Side-chain changes in a minibinder against a galactosyltransferase domain

The target was a galactosyltransferase C-terminal domain-containing protein from Verrucomicrobiota.

Target sequence: MGIHGAITRASGDYVVLLDGDCVPHPRFVEDHAVLAEPGCWVQGRRSFINVTHVPDYATGGVGFISWWLRGRSSGLFKGIRWPVPWVRRDRGQRGIIGCNMGIWRSDLVSVNGFDEAFEGWGLEDSDLGNRLYHLGLDRKLVYGRAVIHHLNHRQISRDQLPQNQDRLRNMKEHKTVACALGLRGHVKGDE

Starting binder sequence: MKKKIIYGINFYSEKTKKKIYIIPTEINEKKFIIFLKSQRPYLKNVEVDPEQEEVKKIIKKIL

The two are predicted to dock like this:
Amino acid sequence: MGIHGAITRASGDYVVLLDGDCVPHPRFVEDHAVLAEPGCWVQGRRSFINVTHVPDYATGGVGFISWWLRGRSSGLFKGIRWPVPWVRRDRGQRGIIGCNMGIWRSDLVSVNGFDEAFEGWGLEDSDLGNRLYHLGLDRKLVYGRAVIHHLNHRQISRDQLPQNQDRLRNMKEHKTVACALGLRGHVKGDE
Amino acid sequence: MKKKIIYGINFYSEKTKKKIYIIPTEINEKKFIIFLKSQRPYLKNVEVDPEQEEVKKIIKKIL
């Protein structure tokens, strides 16, 4: 039972995707709830931490700045929950990260969720975002709200996903909205 | 495509009156506990998928 199984069982209006190696700020859920807006999907950001003791939650203030000054974090602007959020609406197709996304359930259904033709690591989140763009949604790029800190400090090599890169290029060229192998394959009786 | 158990948790936002479904991906039990601890003040108001009894057990351990 994969992510599509979880999506088909969702009773909530709004779906938030969060990578399991990320620690959210205590207000993460409320921040996404406030940011949710019809006609948009939310791209939250992430900052990287390298600490000896994993915190119970992402600190979005002076604690994070202290880590940054000591070389224990990166993405300073992304890692602070500012008093006023900075939200930009765009039609961007670059810089999509799957570890912090908010999407209306109906919009996920419209694009048929993630494209299961993408195998291994990489680009399935970019493909999803691109298809949301083709659906006509704006992206809300958010700083200072829905803050998460990424626990993994090692860079993972992404040098060899040529098949997924080709798949993404093809989806962009065809302006695909709903992928062929996706969410509908996990709904009982939906043939 | 890999079959993994993916936890889904419904949180209710009193401020916005929205039900927010959080899906933490690529998670093991240790990482899931970190996620749940981060949201500890809201754990009493969550709704868990009926088919994921293991999640209820994990929440009980935290509370």
């Amino acid at each position: 039972m994969g992510i599509h199984g979880a999506i088909t069982r969702a009773s909530g209006d709004y779906v938030v995707l969060l990578d399991g190696d990320c620690v959210p700020h205590p207000r993460f859920v409320e921040d996404h709830a406030v940011l949710a807006e019809p006609g948009c999907w939310v791209q939250g950001r992430r900052s990287f931490i390298n600490v000896t003791h994993v915190p119970d939650y992402a600190t979005g203030g002076v604690g994070f700045i202290s880590w940054w000054l000591r070389g224990r974090s990166s993405g300073l602007f992304k890692g602070i929950r500012w008093p006023v959020p900075w939200v930009r609406r765009d039609r961007g197709q670059r810089g999509i990260i799957g570890c912090n996304m908010g999407i209306w359930r109906s919009d996920l259904v419209s694009v048929n969720g993630f494209d299961e033709a993408f195998e291994g690591w990489g680009l399935e989140d970019s493909d999803l975002g691109n298809r949301l763009y083709h659906l006509g949604l704006d992206r809300k790029l958010v700083y200072g709200r829905a803050v998460i800190h990424h626990l993994n400090h090692r860079q993972i090599s992404r040098d060899q996903l040529p098949q997924n890169q080709d798949r993404l290029r093809n989806m962009k060229e065809h302006k695909t909205v709903a992928c062929a192998l996706g969410l509908r394959g996990h709904v009982k009786g939906d043939e | 495509m890999k079959k993994k158990i993916i936890y889904g948790i419904n949180f209710y936002s009193e401020k916005t009156k929205k039900k927010i479904y959080i899906i933490p991906t690529e998670i093991n039990e240790k990482k899931f506990i970190i996620f749940l601890k981060s949201q500890r003040p809201y754990l009493k108001n969550v709704e868990v998928d009926p088919e994921q009894e293991e999640v209820k057990k994990i929440i009980k351990k935290i509370l």

Every structure and binding outcome described here came from computational prediction, and nothing was measured.

The first mutant carried K30E, in the binder's helix, where the lysine had no consistent contact with the target. It came out ahead in the prediction and became the working design. The glutamate found no steady partner either, while the binder's T25 gained contact with target I3 and its I6 lost it. These small shifts did not explain the improvement.

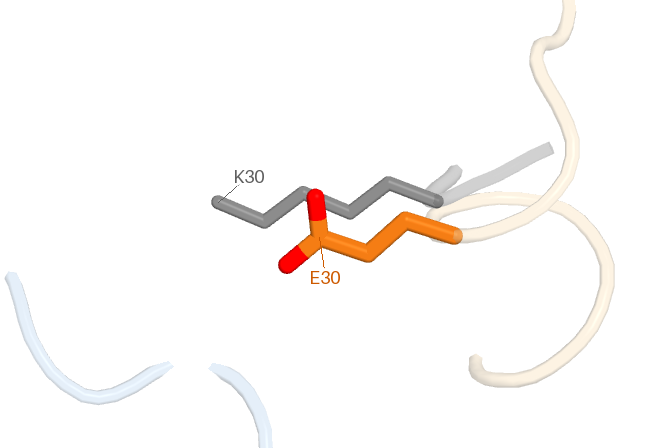
Binder mutation K30E, with the old side chain gray and the new one orange; target residues, blue in the close-ups, are too distant to appear here. Throughout, dashed lines are the polar contacts of just the one model drawn; the text follows the consensus of the predictions, so the two can differ.

F35Y added a hydroxyl to a helix phenylalanine that rested against target L18 and P24. The mutant fell far behind the working design in the prediction. Tyrosine kept both partners, but the binder's I22 slipped from target L18 and F28 toward V29, and its I34 lost target V23. Burying a hydroxyl without a hydrogen-bond partner is costly, and this one probably disturbed a closely fitted nonpolar patch.

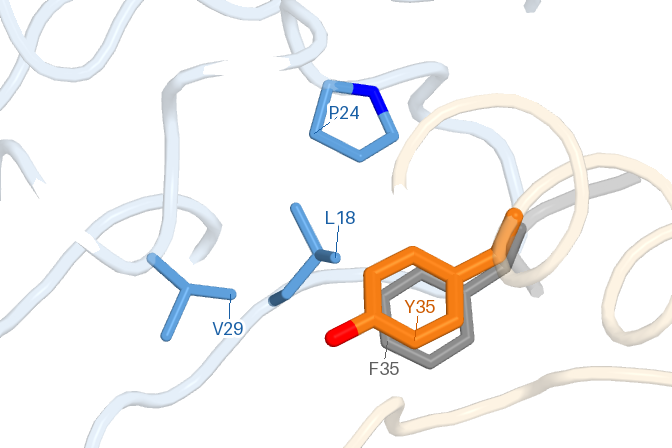
Binder mutation F35Y with target L18, P24 and V29.

F35M replaced the same ring, between target L18 and P24, with a flexible chain. This was predicted to diminish binding. Methionine reached P24 but not L18, and the binder's Y21 and I22 lost packing against target V15 and V16. Nonpolar character alone was apparently insufficient without the breadth of the ring.

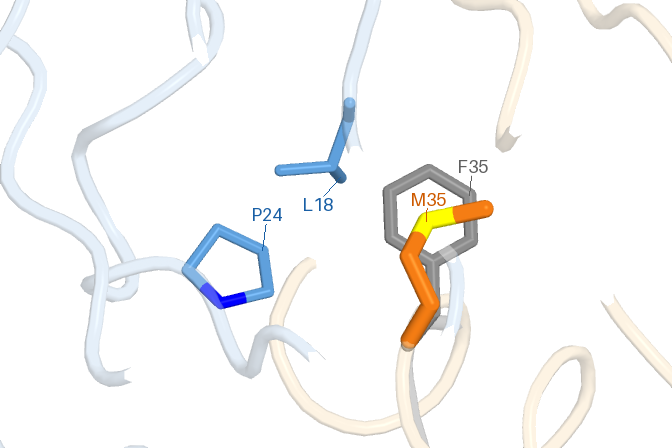
Binder mutation F35M with target L18 and P24.

K15R altered a binder loop lysine that formed a salt bridge with target E30 while lying near the positively charged target R27. Predicted binding was essentially unchanged, so lysine stayed. Arginine lay against target V34 instead, losing both the attraction and the repulsion, which may have roughly cancelled.

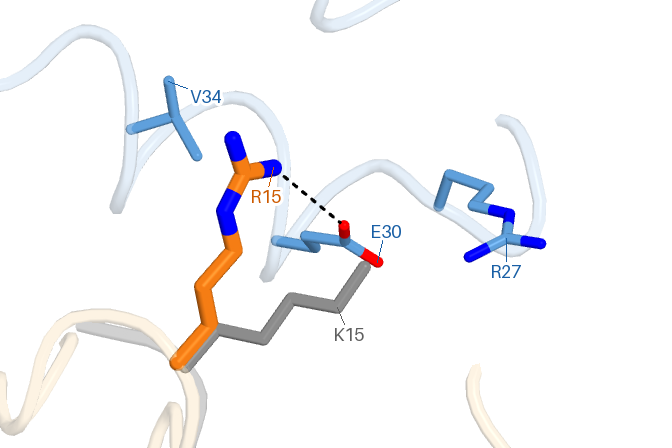
Binder mutation K15R with target R27, E30 and V34.

N10T changed an asparagine in the binder's first strand that hydrogen-bonded to target S11 and the backbone of G12. The mutant finished level with the working design in the prediction and was not kept. Threonine preserved the bond to S11 but not the one to G12, suggesting that the latter was dispensable.

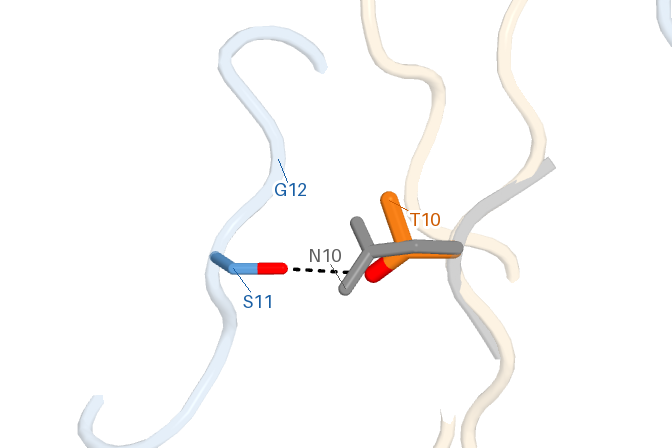
Binder mutation N10T with target S11 and G12.

Y42R replaced a helix tyrosine that touched target V29 and E30 and hydrogen-bonded to E30. It came out behind in the prediction. Arginine formed a salt bridge with E30, but left V29 and brought its positive charge close to target R27. That repulsion, or the loss of the aromatic ring, may have outweighed the new ion pair.

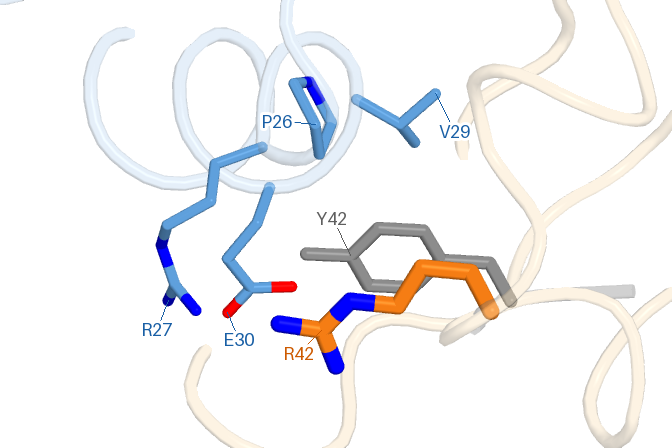
Binder mutation Y42R with target P26, R27, V29 and E30.

K15I removed the charge from the binder lysine lying near target R27 and paired with target E30. The prediction showed no real difference, and the working design stood. Isoleucine simply leaned against E30. Together with K15R, this suggested that the salt bridge offered little net benefit so close to R27.

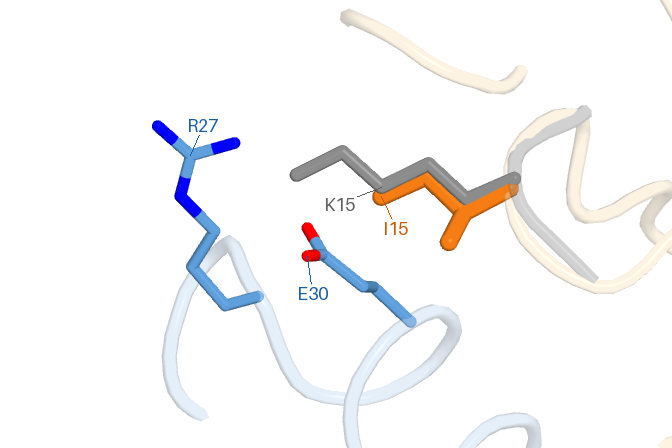
Binder mutation K15I with target R27 and E30.

T16Y enlarged a binder loop residue that sat against target A33 and V34. The mutation was predicted to diminish binding. Tyrosine retained those contacts and added target E30, but elsewhere the binder's E51 lost its salt bridge with target R9. The bulky ring may have nudged the binder out of position, at a cost the extra contact did not repay.

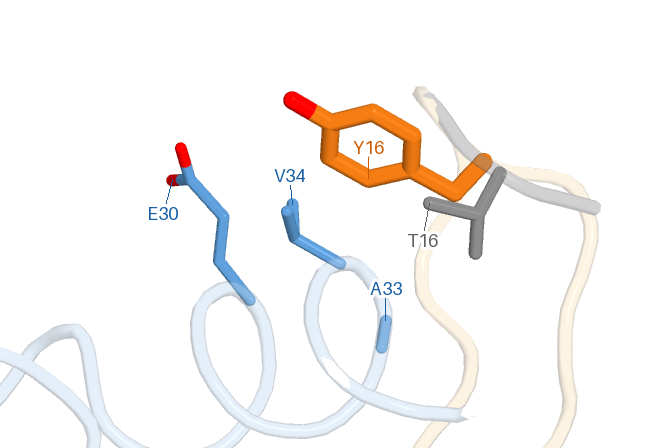
Binder mutation T16Y with target E30, A33 and V34.

Y42F removed the hydroxyl from the binder tyrosine that contacted target V29 and hydrogen-bonded to target E30. Predicted binding held about steady, and tyrosine was retained. Phenylalanine still touched E30 but gave up the hydrogen bond and the V29 contact. Neither therefore seemed essential, which pointed to the added charge or missing ring as the trouble with Y42R.

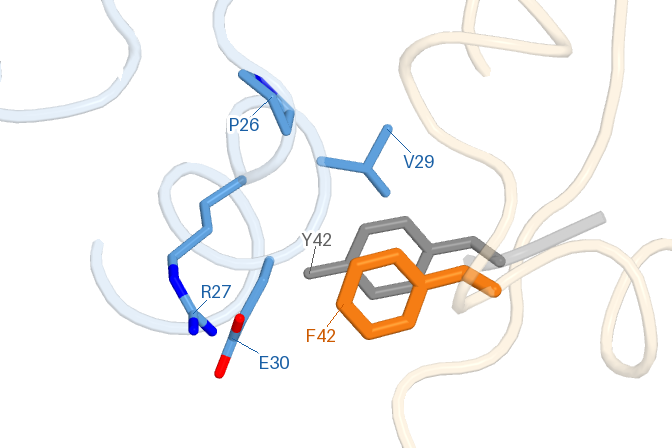
Binder mutation Y42F with target P26, R27, V29 and E30.

S38P substituted a helix serine that lay against target P24. This mutant trailed the working design in the prediction. Proline touched both P24 and P26 of the target, while the binder's I22 lost target L18. Proline lacks the backbone NH needed for helical hydrogen bonding, so it probably strained the helix carrying F35.

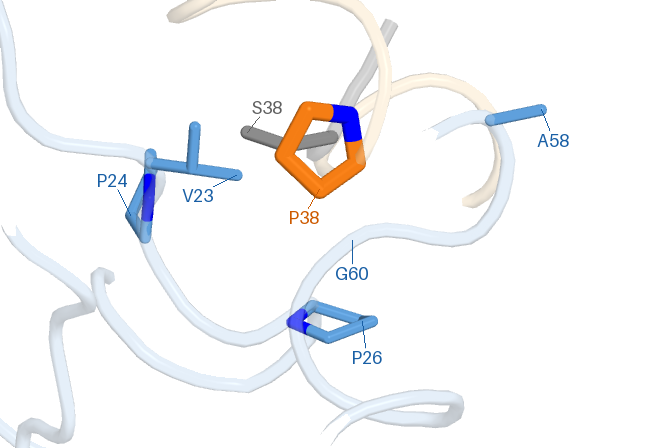
Binder mutation S38P with target V23, P24, P26, A58 and G60.

F35V put a short, branched side chain in place of the binder ring spanning target L18 and P24. A drop in binding was predicted. Valine held L18 but missed P24, the reverse of methionine, and it also tends to suit helices poorly. Of the residues tried here, phenylalanine alone seemed to cover both partners without introducing a polar group.

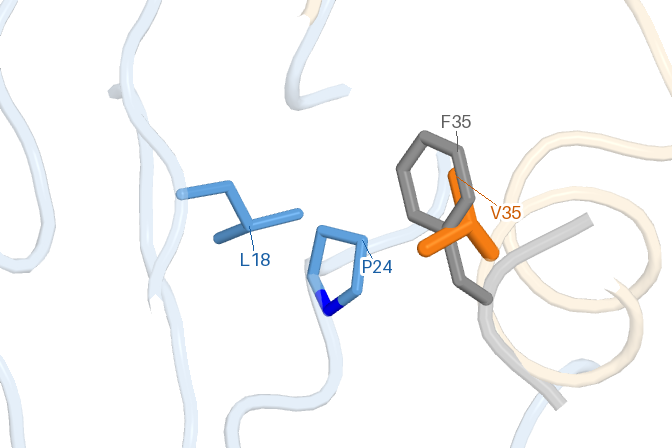
Binder mutation F35V with target L18 and P24.

The next mutant combined N10D and K31E. The binder's N10 had hydrogen-bonded to target S11 and the backbone of G12, while its K31 only grazed target G20 and D21. The pair was predicted to boost binding, and both mutations entered the working design. D10 kept the asparagine's hydrogen bonds, E31 settled against target G20 and V54, and the binder's I20 gained target V16. Closer packing may have helped, but this mutant alone could not apportion the credit.

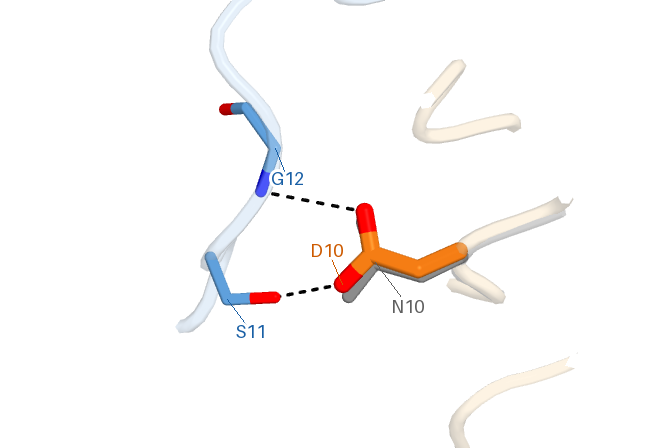
Binder mutation N10D with target S11 and G12.

E30L changed the binder glutamate introduced earlier, which now just brushed target H53 and P55. The mutant was on a par with the working design in the prediction, so glutamate remained. Leucine made no lasting target contact. A negative charge thus seemed unnecessary here, and the earlier gain may have come from removing the lysine.

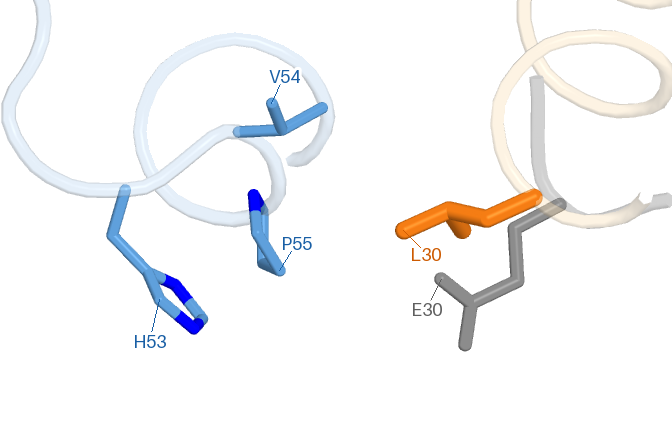
Binder mutation E30L with target H53, V54 and P55.

I27P altered the loop between the binder's second strand and its helix, where isoleucine touched target G20. It came out ahead in the prediction and was carried forward. Proline kept that contact, and the binder's E31 and Q39 gained packing against target D21 and P24, respectively, although its T25 lost a hydrogen bond to target D19. The rigidity that seemed harmful within the helix may have steadied this loop in its bound shape.

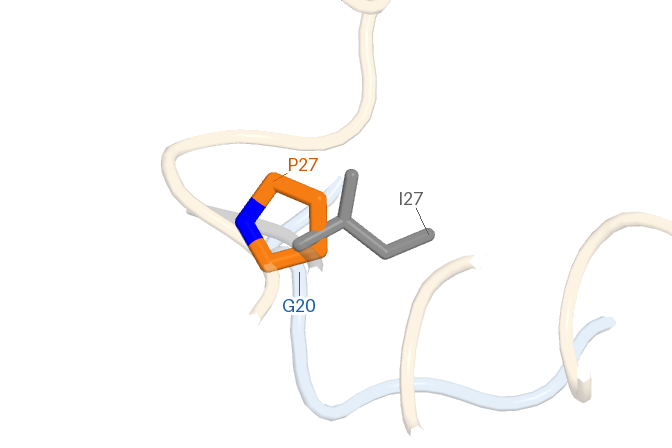
Binder mutation I27P with target G20.

K18L replaced a lysine in the binder's second strand that hydrogen-bonded to the backbone of target A33 and A36. Predicted binding scarcely moved, and the mutation was not adopted. Leucine instead nestled against target Y14 and W104, so nonpolar packing apparently made up for the lost hydrogen bonds.

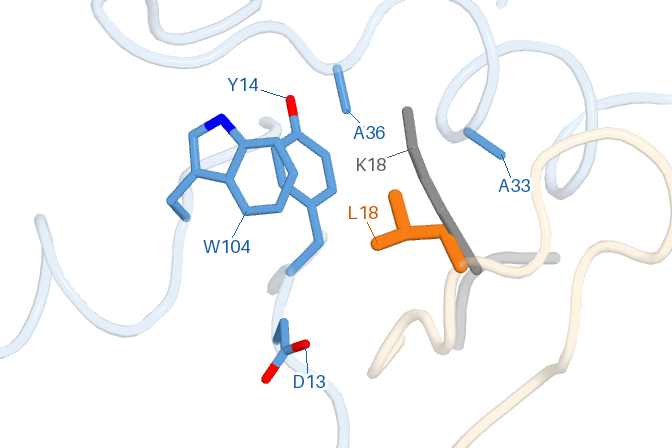
Binder mutation K18L with target D13, Y14, A33, A36 and W104.

T25K changed a threonine in the same strand, whose main chain paired with target L18 and G20 and whose side chain hydrogen-bonded to the L18 backbone. The mutant came out behind in the prediction. Lysine kept the main-chain pairing, packed against target I3, L18 and D19, formed a salt bridge with D19 and hydrogen-bonded to the backbone of target G98. These gains evidently did not compensate, perhaps because threonine favors strands and its short hydroxyl-bearing side chain had anchored this one to L18.

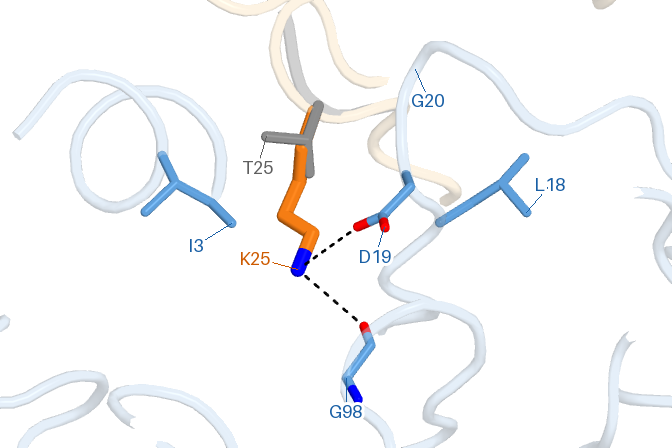
Binder mutation T25K with target I3, L18, D19, G20 and G98.

D10N restored the binder's original asparagine, replacing an aspartate that touched target S11 and hydrogen-bonded to its side chain and to the backbone of S11 and G12. The prediction was about the same, and aspartate stayed. Asparagine retained only the bond to the S11 side chain. This suggested that K31E had supplied most of the double mutant's gain, although the reversal was made with P27 already present.

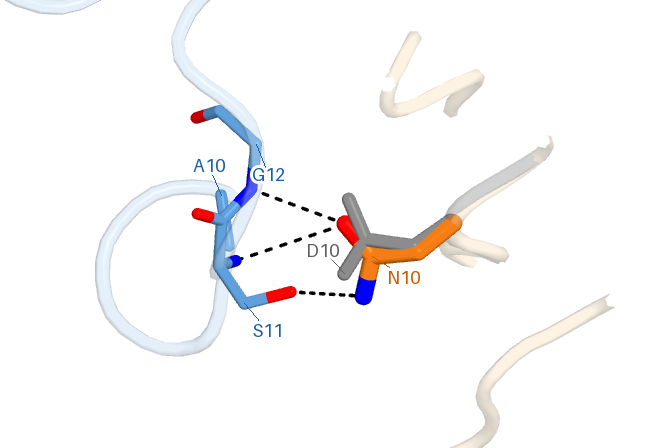
Binder mutation D10N with target A10, S11 and G12.

The best design overall carried N10D, I27P, K30E and K31E. It came out far ahead of the starting binder in the prediction, with a confidently modelled interface.

Final binder sequence: MKKKIIYGIDFYSEKTKKKIYIIPTEPNEEEFIIFLKSQRPYLKNVEVDPEQEEVKKIIKKIL

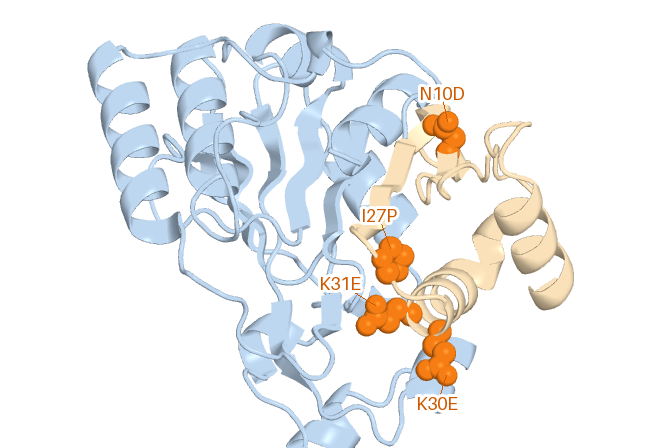
The final complex, with the target pale blue, the binder pale orange and the side chains that differ from the start shown as orange spheres.

The predictions favored a binder whose second strand paired, through the backbones of Y21, I23 and T25, with target Y14, V16, L18 and G20. The binder's I20, Y21, I22 and I23 supplied nonpolar packing along this strand, its I34 covered target V23, V54 and A58, and its D49 and E51 paired with target R9, although none of these was mutated. The clearest side-chain preference was for phenylalanine at binder position 35, across target L18 and P24. Threonine was preferred to a larger residue at 16 and 25, and an aromatic ring at 42. Around the start of the helix, the predictions favored proline at 27, glutamate or leucine over lysine at 30, and probably glutamate at 31, despite its proximity to the like-charged target D21.

Binder position 10 accepted each small polar residue that could bond to target S11, and positions 15 and 18 tolerated charged or nonpolar side chains. The predictions disfavored a hydroxyl or a smaller side chain at 35, proline within the helix at 38, tyrosine at 16, lysine at 25 and arginine at 42. Added contacts, even salt bridges, did not reliably improve predicted binding, and the mutations that were kept largely preserved the existing fit.